Substitutions in a minibinder against a DUF2066 domain-containing protein

The target was a DUF2066 domain-containing protein, represented by this sequence: MKKTLRALLACALACASTLAAAAAEAEKHFAPGFVALPQAAKLVVMPVDVELYSLSAGGVPEPKADWTASAQKHMKAELVRRTQSLGLTAQLMDDKAADEFAEPMALHAAVARSIALHHATGGAWSLPTKGGKLDWSFDDALRDLQARSGADYGLFIWVRDSYASAERKLAMVGLALLGVGLTGGMQMGYASLVDLNSGKVLWFNRLARGSGDLREAKEAAESIDVLLTGFPKPQ

The starting minibinder had this sequence: MKKEVVLVLLPSGKYIYVDERGTLHFEKGDGEKKLEEFKKKVDEGIYDNLIVIRSAEELFEALFPDREKYKHIYEILKEKFDNA

Structure prediction before any mutation:
Amino acid sequence: MKKTLRALLACALACASTLAAAAAEAEKHFAPGFVALPQAAKLVVMPVDVELYSLSAGGVPEPKADWTASAQKHMKAELVRRTQSLGLTAQLMDDKAADEFAEPMALHAAVARSIALHHATGGAWSLPTKGGKLDWSFDDALRDLQARSGADYGLFIWVRDSYASAERKLAMVGLALLGVGLTGGMQMGYASLVDLNSGKVLWFNRLARGSGDLREAKEAAESIDVLLTGFPKPQ
Amino acid sequence: MKKEVVLVLLPSGKYIYVDERGTLHFEKGDGEKKLEEFKKKVDEGIYDNLIVIRSAEELFEALFPDREKYKHIYEILKEKFDNA
Repeated sequence: MKKTLRALLACALACASTLAAAAAEAEKHFAPGFVALPQAAKLVVMPVDVELYSLSAGGVPEPKADWTASAQKHMKAELVRRTQSLGLTAQLMDDKAADEFAEPMALHAAVARSIALHHATGGAWSLPTKGGKLDWSFDDALRDLQARSGADYGLFIWVRDSYASAERKLAMVGLALLGVGLTGGMQMGYASLVDLNSGKVLWFNRLARGSGDLREAKEAAESIDVLLTGFPKPQ
Repeated sequence: MKKEVVLVLLPSGKYIYVDERGTLHFEKGDGEKKLEEFKKKVDEGIYDNLIVIRSAEELFEALFPDREKYKHIYEILKEKFDNA
């Protein structure tokens, strides 16, 4: 009887710990008190902030405008599909608007990097005053964007990816013959849902992949789908 | 859009290739057969370019502009290539 009771208690404690860990992980992506978009939420999707690079033999990134244009096209197509499938009233901003809103987009890159380092990675990099909560803001920096778009919420997508050049591929072969391995590149991305009235980051997700060719429609769609995993549904 | 593949044919008949994403494959199969497969993929528009290396000299010259400066590295690379 005592052995059976101890086994049942241990199982119950393990189940409770697993559920608590899963709930804590889910809350990590959401600002405190935010659970869902309103049914009538007006969402603006910012131009996709993507850049693709070729890696030289020594690992120096060289931007490739034609690759970037292909990725932008594919990622925008998937964003259209996903916002429609989620039932969102979404305004997708024209790619030409990127110059007009370059400051908010650059600020997003900085805010998202801070969240990725201090919140998503955390550990030694954690900010104690945040208490483990997603508590980042653009403050009033998005006031002009809100006024000009007429939207309540903004979705910001930032992606960087790199691909081994022919020179780097040849270096990889040479080093492999000598018994040394190199990697060919890494895909990194951030997605932020922002309340345009308060500037508060409501939801955040990140992507890190060693695979997937963003120059191809199917694989770019996969990366957008990963970035939007757990995106708040309208209620 | 440029999808480039590097194929290196080894003296044993084996081959190494690096795909368009940058993943390295070291294969025991028939390198000349693989070359024909990749040529078809270029013809079909699946790949934009195929770079073929057949010797240690070709590999070294692609990596190093000055053979005399890097002669000891060339000799090591040539030994590994020629015995692969």

All structures and effects described here came from computational predictions of the interface, not from measurements.

The first variant put Leu24Gly into the starting design, our initial reference. From the binder's third strand, Leu24 rested against target Met172, Val173 and Ala176. The change was predicted to diminish binding and was dropped. No reliable pose emerged, perhaps because glycine left this hydrophobic patch uncovered and loosened the strand.

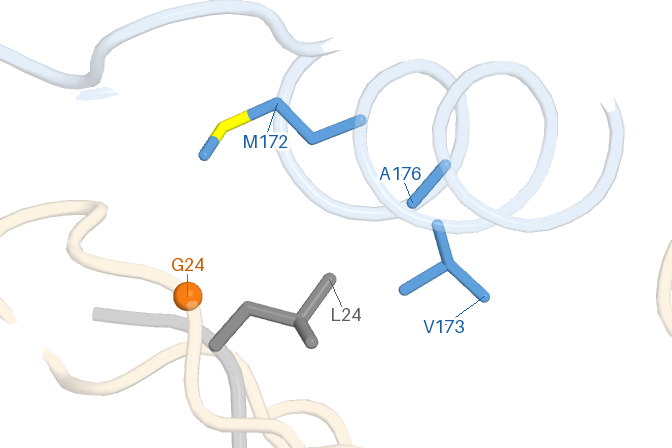
Leu24Gly beside target Met172, Val173 and Ala176, with the old side chain gray, the new residue orange and target residues blue. In every panel, a dashed line is a polar contact in that particular model; only those that persist from model to model count as bonds in the text.

Leu24Trp replaced the same leucine, facing the same three target residues. The predicted effect was negative, and the reference stayed. The binder again could not be placed with confidence, suggesting that tryptophan was too bulky for a space that suited leucine.

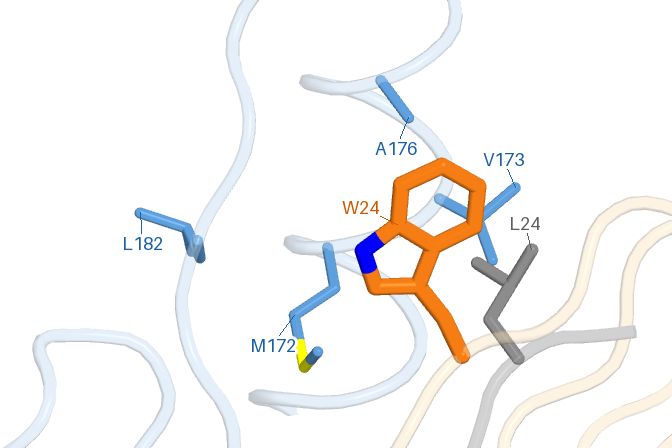
Leu24Trp with target Met172, Val173, Ala176 and Leu182.

Met1Tyr changed the binder's first residue, which lay against target Arg215. It was predicted to boost binding, and this variant became the reference. Tyr1 only grazed target Trp67, but binder Lys2 now leaned on Arg215, so the benefit may have come from repositioning the terminus.

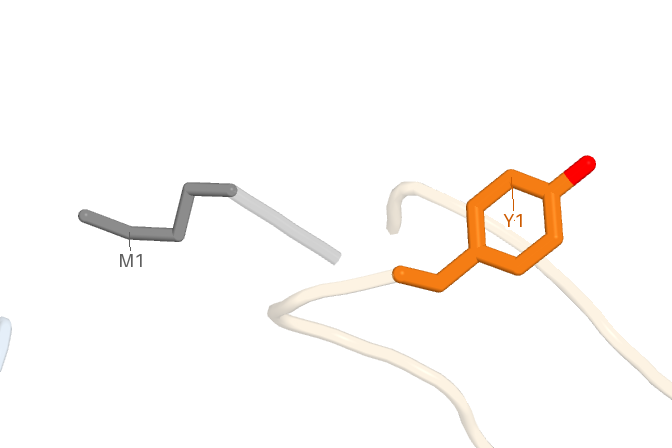
Met1Tyr, with the old binder laid onto the new pose and no target residue near enough to draw.

Glu4Asp/Leu59Ile altered a first-strand residue with a backbone hydrogen bond to target Lys169, and a second-helix residue touching target Leu170. Predicted binding diminished sharply, and neither substitution was kept. There was no trustworthy pose to inspect. Both preserved chemical class, so side-chain length or branching probably mattered at one site or both.

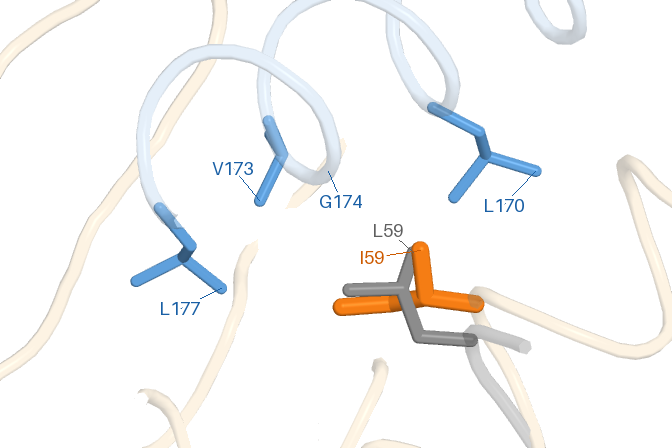
Leu59Ile with target Leu170, Val173, Gly174 and Leu177.

Ala62Leu enlarged a second-helix residue that just reached target Leu170. Its predicted effect was negative, leaving the reference in place. Leucine made fuller contact with Leu170, normally a favorable pairing, so the contacts did not explain the loss.

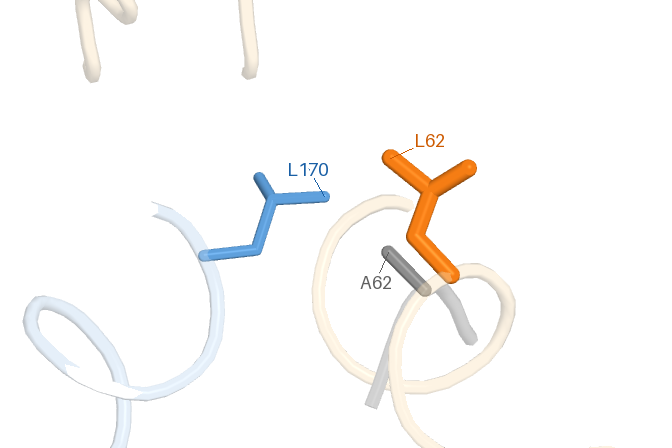
Ala62Leu beside target Leu170.

Next came Tyr1Met/Tyr70His/His72Glu/Phe81Trp. Binder Tyr1 brushed target Trp67; in the third helix, Phe81 met target Leu177, while Tyr70 and His72 had no lasting target contact. The set was predicted to diminish binding and was discarded. Trp81 kept Leu177, positions 70 and 72 stayed uninvolved, and Met1 replaced binder Lys2 against target Arg215. Undoing the earlier tyrosine substitution plausibly contributed.

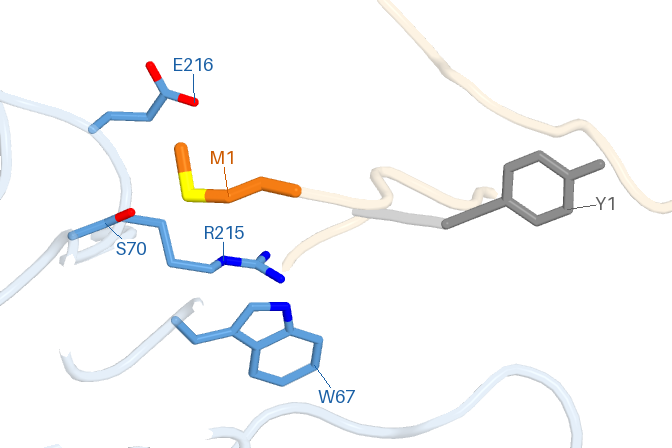
Tyr1Met with target Trp67, Ser70, Arg215 and Glu216, the old binder laid onto the new pose.

Ile76Leu reshaped a third-helix side chain that lightly touched target Leu178. Predicted binding was essentially unchanged, so isoleucine stayed. Leu76 settled against Leu178, and binder Leu77 reached target Gly174, but these contacts apparently added little.

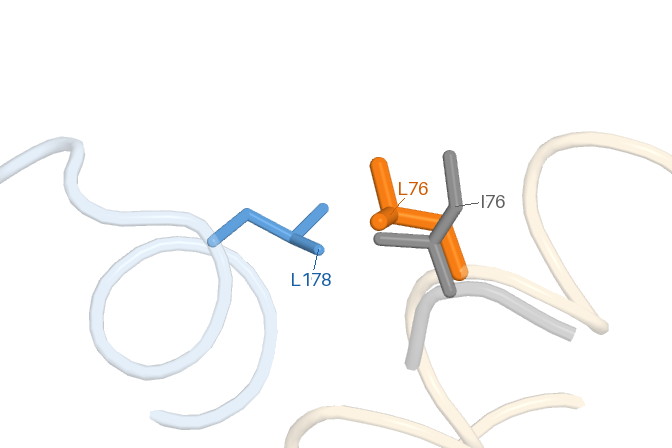
Ile76Leu beside target Leu178.

In Glu20Pro/Ala62Leu, the original loop glutamate skimmed target Tyr163, Lys169, Asp213 and Arg215, and the alanine skimmed target Leu170. The predicted effect was positive, and both substitutions entered the reference. Pro20 made a backbone hydrogen bond with Arg215, Leu62 sat against Leu170, and binder Glu4 gained contact with target Ala166. Since Ala62Leu alone had been unfavorable, proline appeared to make the difference, perhaps by stiffening the loop or removing a negative charge near Asp213.

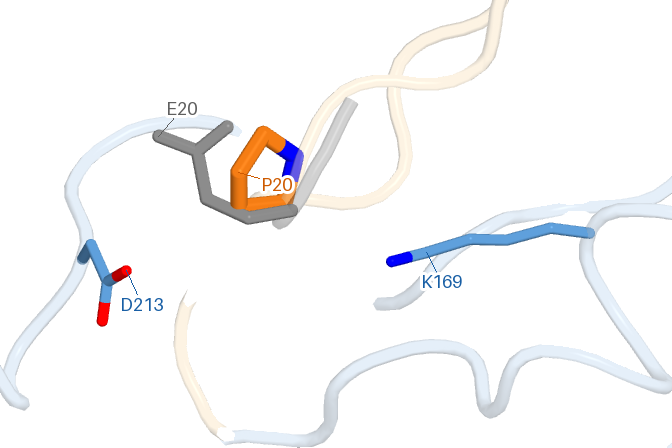
Glu20Pro with target Lys169 and Asp213.

Glu4Thr/Ile16Leu/Leu24Val/Leu63Ala changed four binder residues facing the target's helix. Glu4 contacted target Ala166 and Lys169, Ile16 met Val173 and Leu177, Leu24 met Met172 and Val173, and Leu63 met Ala171. The predicted effect was strongly negative, and the reference held. Thr4 and Leu16 made only glancing contacts, Val24 kept just Met172, and Ala63 shifted to target Leu170. Neighboring contacts rearranged, and binder Pro20 exchanged its bond to target Arg215 for one to Lys169. A poorer fit along the helix seemed likely, though no single substitution could be blamed.

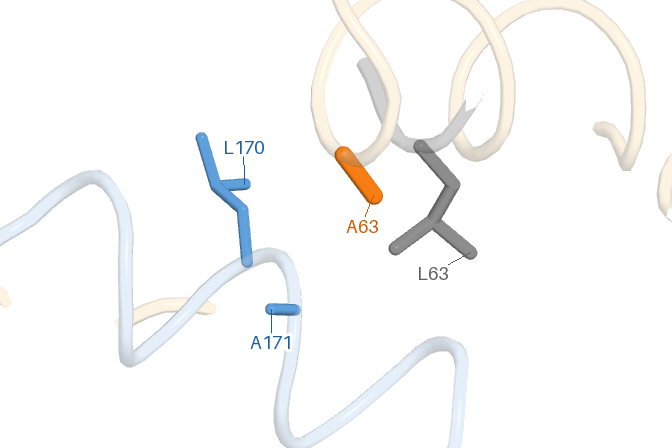
Leu63Ala with target Leu170 and Ala171, the old binder laid onto the new pose.

Lys2Ser shortened a residue in the binder's terminal loop that lay against target Trp67 and Arg215, with a backbone hydrogen bond to the latter. It was predicted to diminish binding and was set aside. Ser2 retained the bond and the Trp67 contact but no longer packed against Arg215. Binder Glu4 also lost target Ala166, and binder Arg21 lost a hydrogen bond to the backbone of target Gly212, suggesting that the disturbance spread.

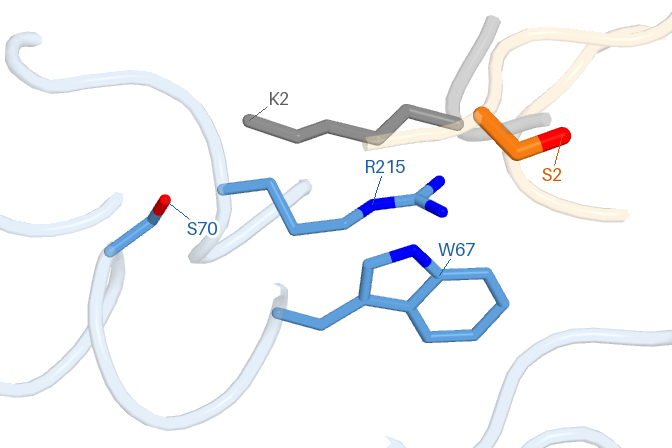
Lys2Ser with target Trp67, Ser70 and Arg215.

Ile76Leu/Phe81Trp involved two third-helix residues, then resting on target Leu178 and Leu177 respectively. The predicted effect was neutral, and the pair was not adopted. Both contacts persisted, as though these positions tolerated some variety among hydrophobic side chains.

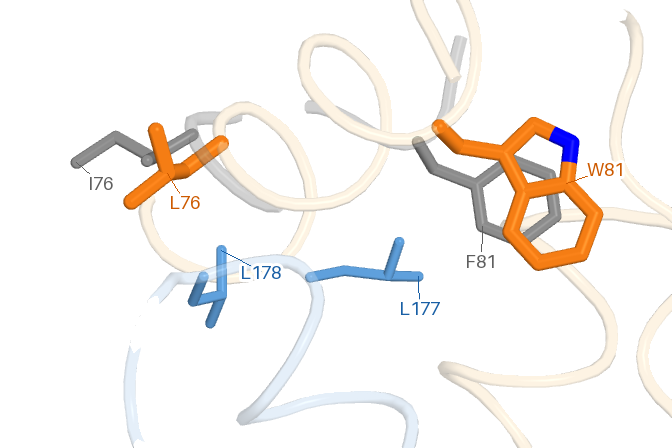
Phe81Trp and Ile76Leu with target Leu177 and Leu178.

Val8Gln/Gly22Tyr/Leu24Met/Ile53Val ran across the binder's strands. Val8 touched target Val173, Gly22 grazed Met172 and Gly184, Leu24 covered Met172 and Val173, and Ile53 met Leu170. This combination was predicted to diminish binding greatly and was abandoned. No dependable pose remained. A polar glutamine on a hydrophobic face, or a tyrosine crowded into glycine's space, could have been responsible, but neither was tested alone.

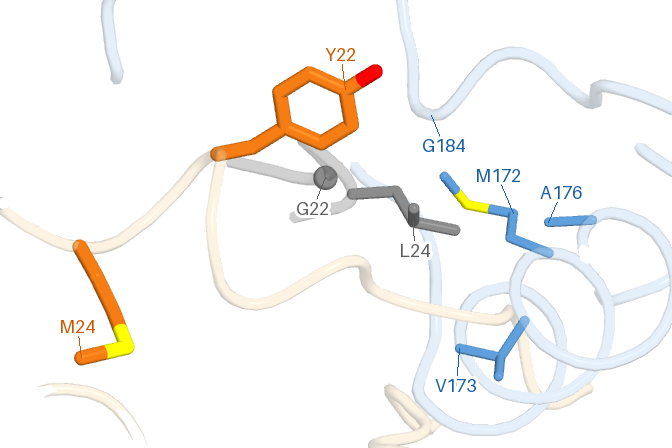
Gly22Tyr and Leu24Met with target Met172, Val173, Ala176 and Gly184, the variant laid onto the earlier design's pose.

Tyr1Met, now by itself, replaced the binder tyrosine that brushed target Trp67. Predicted binding diminished, so tyrosine remained. Met1 lay against Trp67, while binder Lys2 lost that contact along with its packing and backbone bond to target Arg215. As before, position 1 seemed to matter through how its neighbor sat.

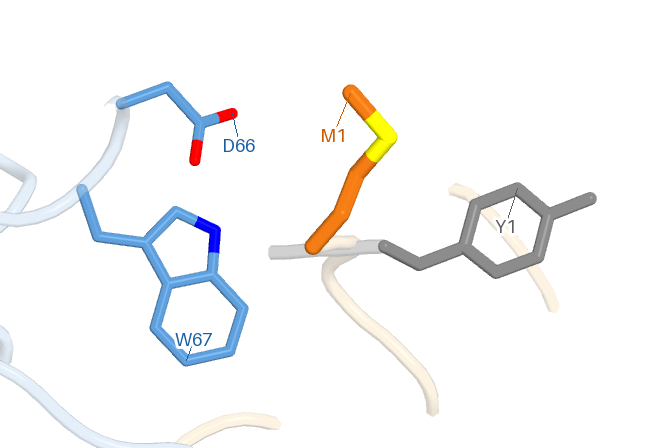
Tyr1Met with target Asp66 and Trp67.

Lys80Met removed a charge from the binder's third helix, where lysine leaned on target Leu177. The predicted effect was negative, and lysine was retained. Methionine reached both Leu177 and target Leu178, but binder Pro20 lost its bond to target Arg215. The local gain may have come at the expense of the fit elsewhere.

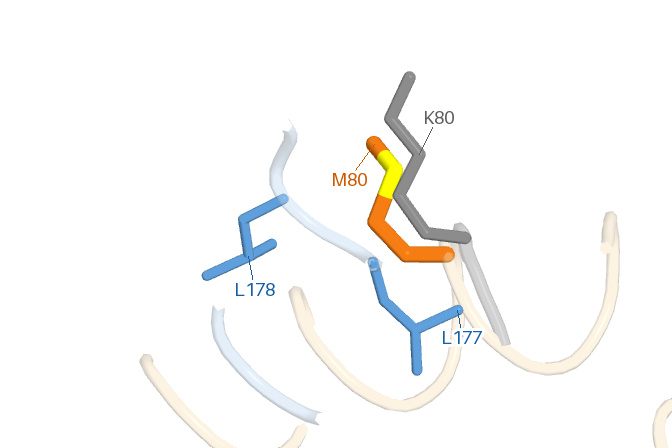
Lys80Met with target Leu177 and Leu178.

Lys2Ser/Val8Ala/Thr23Ile/Phe60His followed. Binder Lys2 engaged target Trp67 and Arg215, the strand residues Val8 and Thr23 respectively met target Val173 and grazed Gly210, and second-helix Phe60 had no consistent target partner. Together they were predicted to boost binding, and all four joined the reference. Ser2 preserved lysine's contacts, Ala8 only brushed Val173, Ile23 skimmed target Gly210 and Ser211, and His60 remained uninvolved. Binder Leu24 moved from Val173 to target Ala176, and binder Leu77 lost target Leu177. Because Lys2Ser alone had been unfavorable, something among the other three presumably helped, though the contacts did not reveal what.

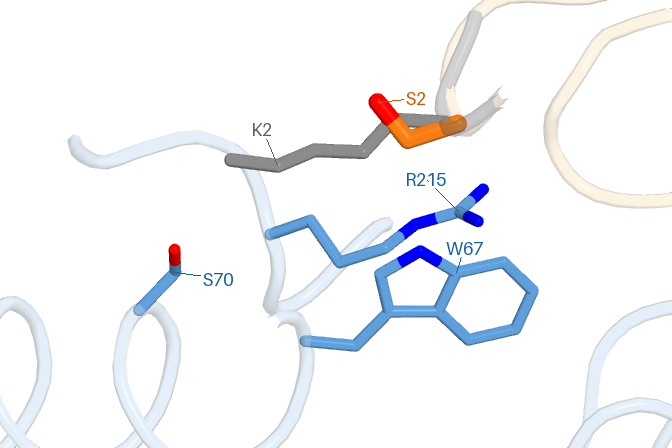
Lys2Ser beside target Trp67, Ser70 and Arg215.

Ile76Phe placed an aromatic ring where the binder's isoleucine now scarcely reached target Leu178. Its predicted effect was negative, and it was not kept. Phe76 made fuller contact with Leu178, and binder Tyr1 engaged target Trp67, Arg215 and Glu216. However, binder Ser2 lost its packing on Trp67 and Arg215, and Pro20 its bond to Arg215. Unlike leucine, the larger ring may have shifted the whole binder.

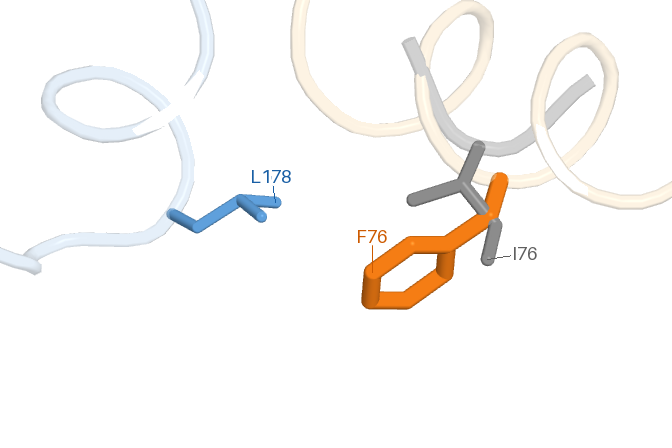
Ile76Phe beside target Leu178.

Pro20Asp/Leu62Val replaced the loop proline bonded to target Arg215 and the helical leucine resting on target Leu170. Binding was predicted to diminish steeply, and the reference stood. Val62 still met Leu170, but Asp20 made its backbone bond with target Lys169 instead. Binder Ser2 lost target Trp67 and Arg215, which Tyr1 took up. A more flexible, negatively charged loop would fit the earlier glutamate result, although valine, which suits helices less well, may have contributed.

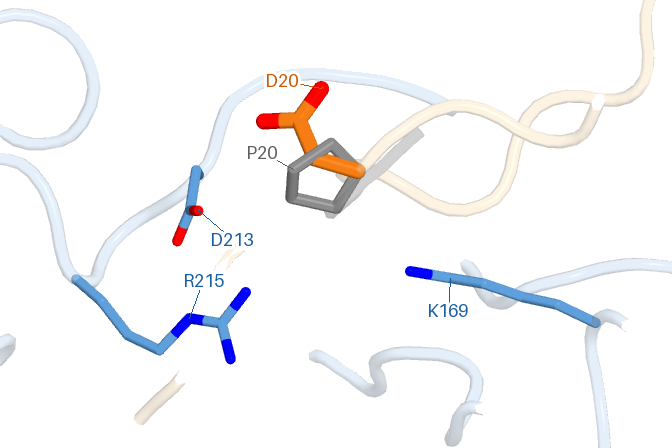
Pro20Asp with target Lys169, Asp213 and Arg215.

Pro20Arg/Arg21Tyr changed that same Arg215-bonded proline and its neighbor. Binder Arg21 formed a salt bridge with target Asp161, hydrogen-bonded to the backbones of Ser162 and Gly212, and nestled against Tyr163 and Ser211 through Asp213. The predicted effect was strongly negative, and the pair was rejected. Arg20 formed a salt bridge with target Glu219, and Tyr21 hydrogen-bonded to it while still touching Ser211 through Asp213. These contacts probably could not replace the lost polar network and the proline's bond.

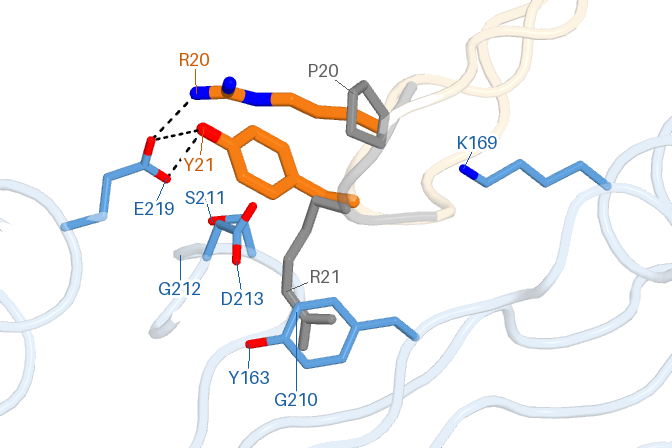
Arg21Tyr and Pro20Arg with target Tyr163, Lys169, Gly210, Ser211, Gly212, Asp213 and Glu219.

The best design overall carried Met1Tyr/Lys2Ser/Val8Ala/Glu20Pro/Thr23Ile/Phe60His/Ala62Leu, which together were predicted to boost binding greatly over the start, with a confidently modelled interface. Its sequence was: YSKEVVLALLPSGKYIYVDPRGILHFEKGDGEKKLEEFKKKVDEGIYDNLIVIRSAEELHELLFPDREKYKHIYEILKEKFDNA

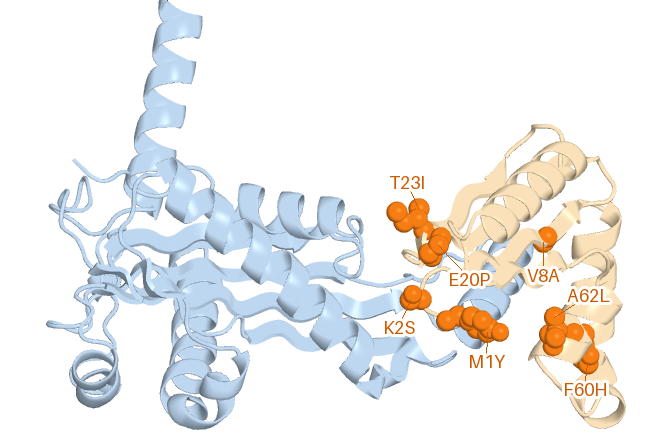
The whole final complex, with the target pale blue, the binder pale orange and side chains that differ from the start as orange spheres.

So what did this target want? The predictions favored a fitted hydrophobic surface over the target's helix from Lys169 to Leu177. The binder supplied it with aliphatic Val6, Ile16, Val18, Leu24 and Ile53 on its strands, and with Leu59, Leu62, Leu63, Leu77, Phe81 and the long side chain of Lys80 on its helices. Beside that surface, they favored polar anchors: arginine at binder position 21 reaching target Asp161 and nearby backbone, Pro20 and Ser2 making backbone bonds with target Arg215, Lys3 pairing with target Glu216, and Glu4 bonding with target Lys169. At binder position 1, tyrosine was preferred to methionine.

The predictions argued against glycine or tryptophan at binder position 24, an acidic residue at 20, and combinations that reworked the strand face or removed Arg21. They also disfavored phenylalanine at 76 and methionine at 80, where extra hydrophobic contact with target Leu178 came with lost contact at target Arg215.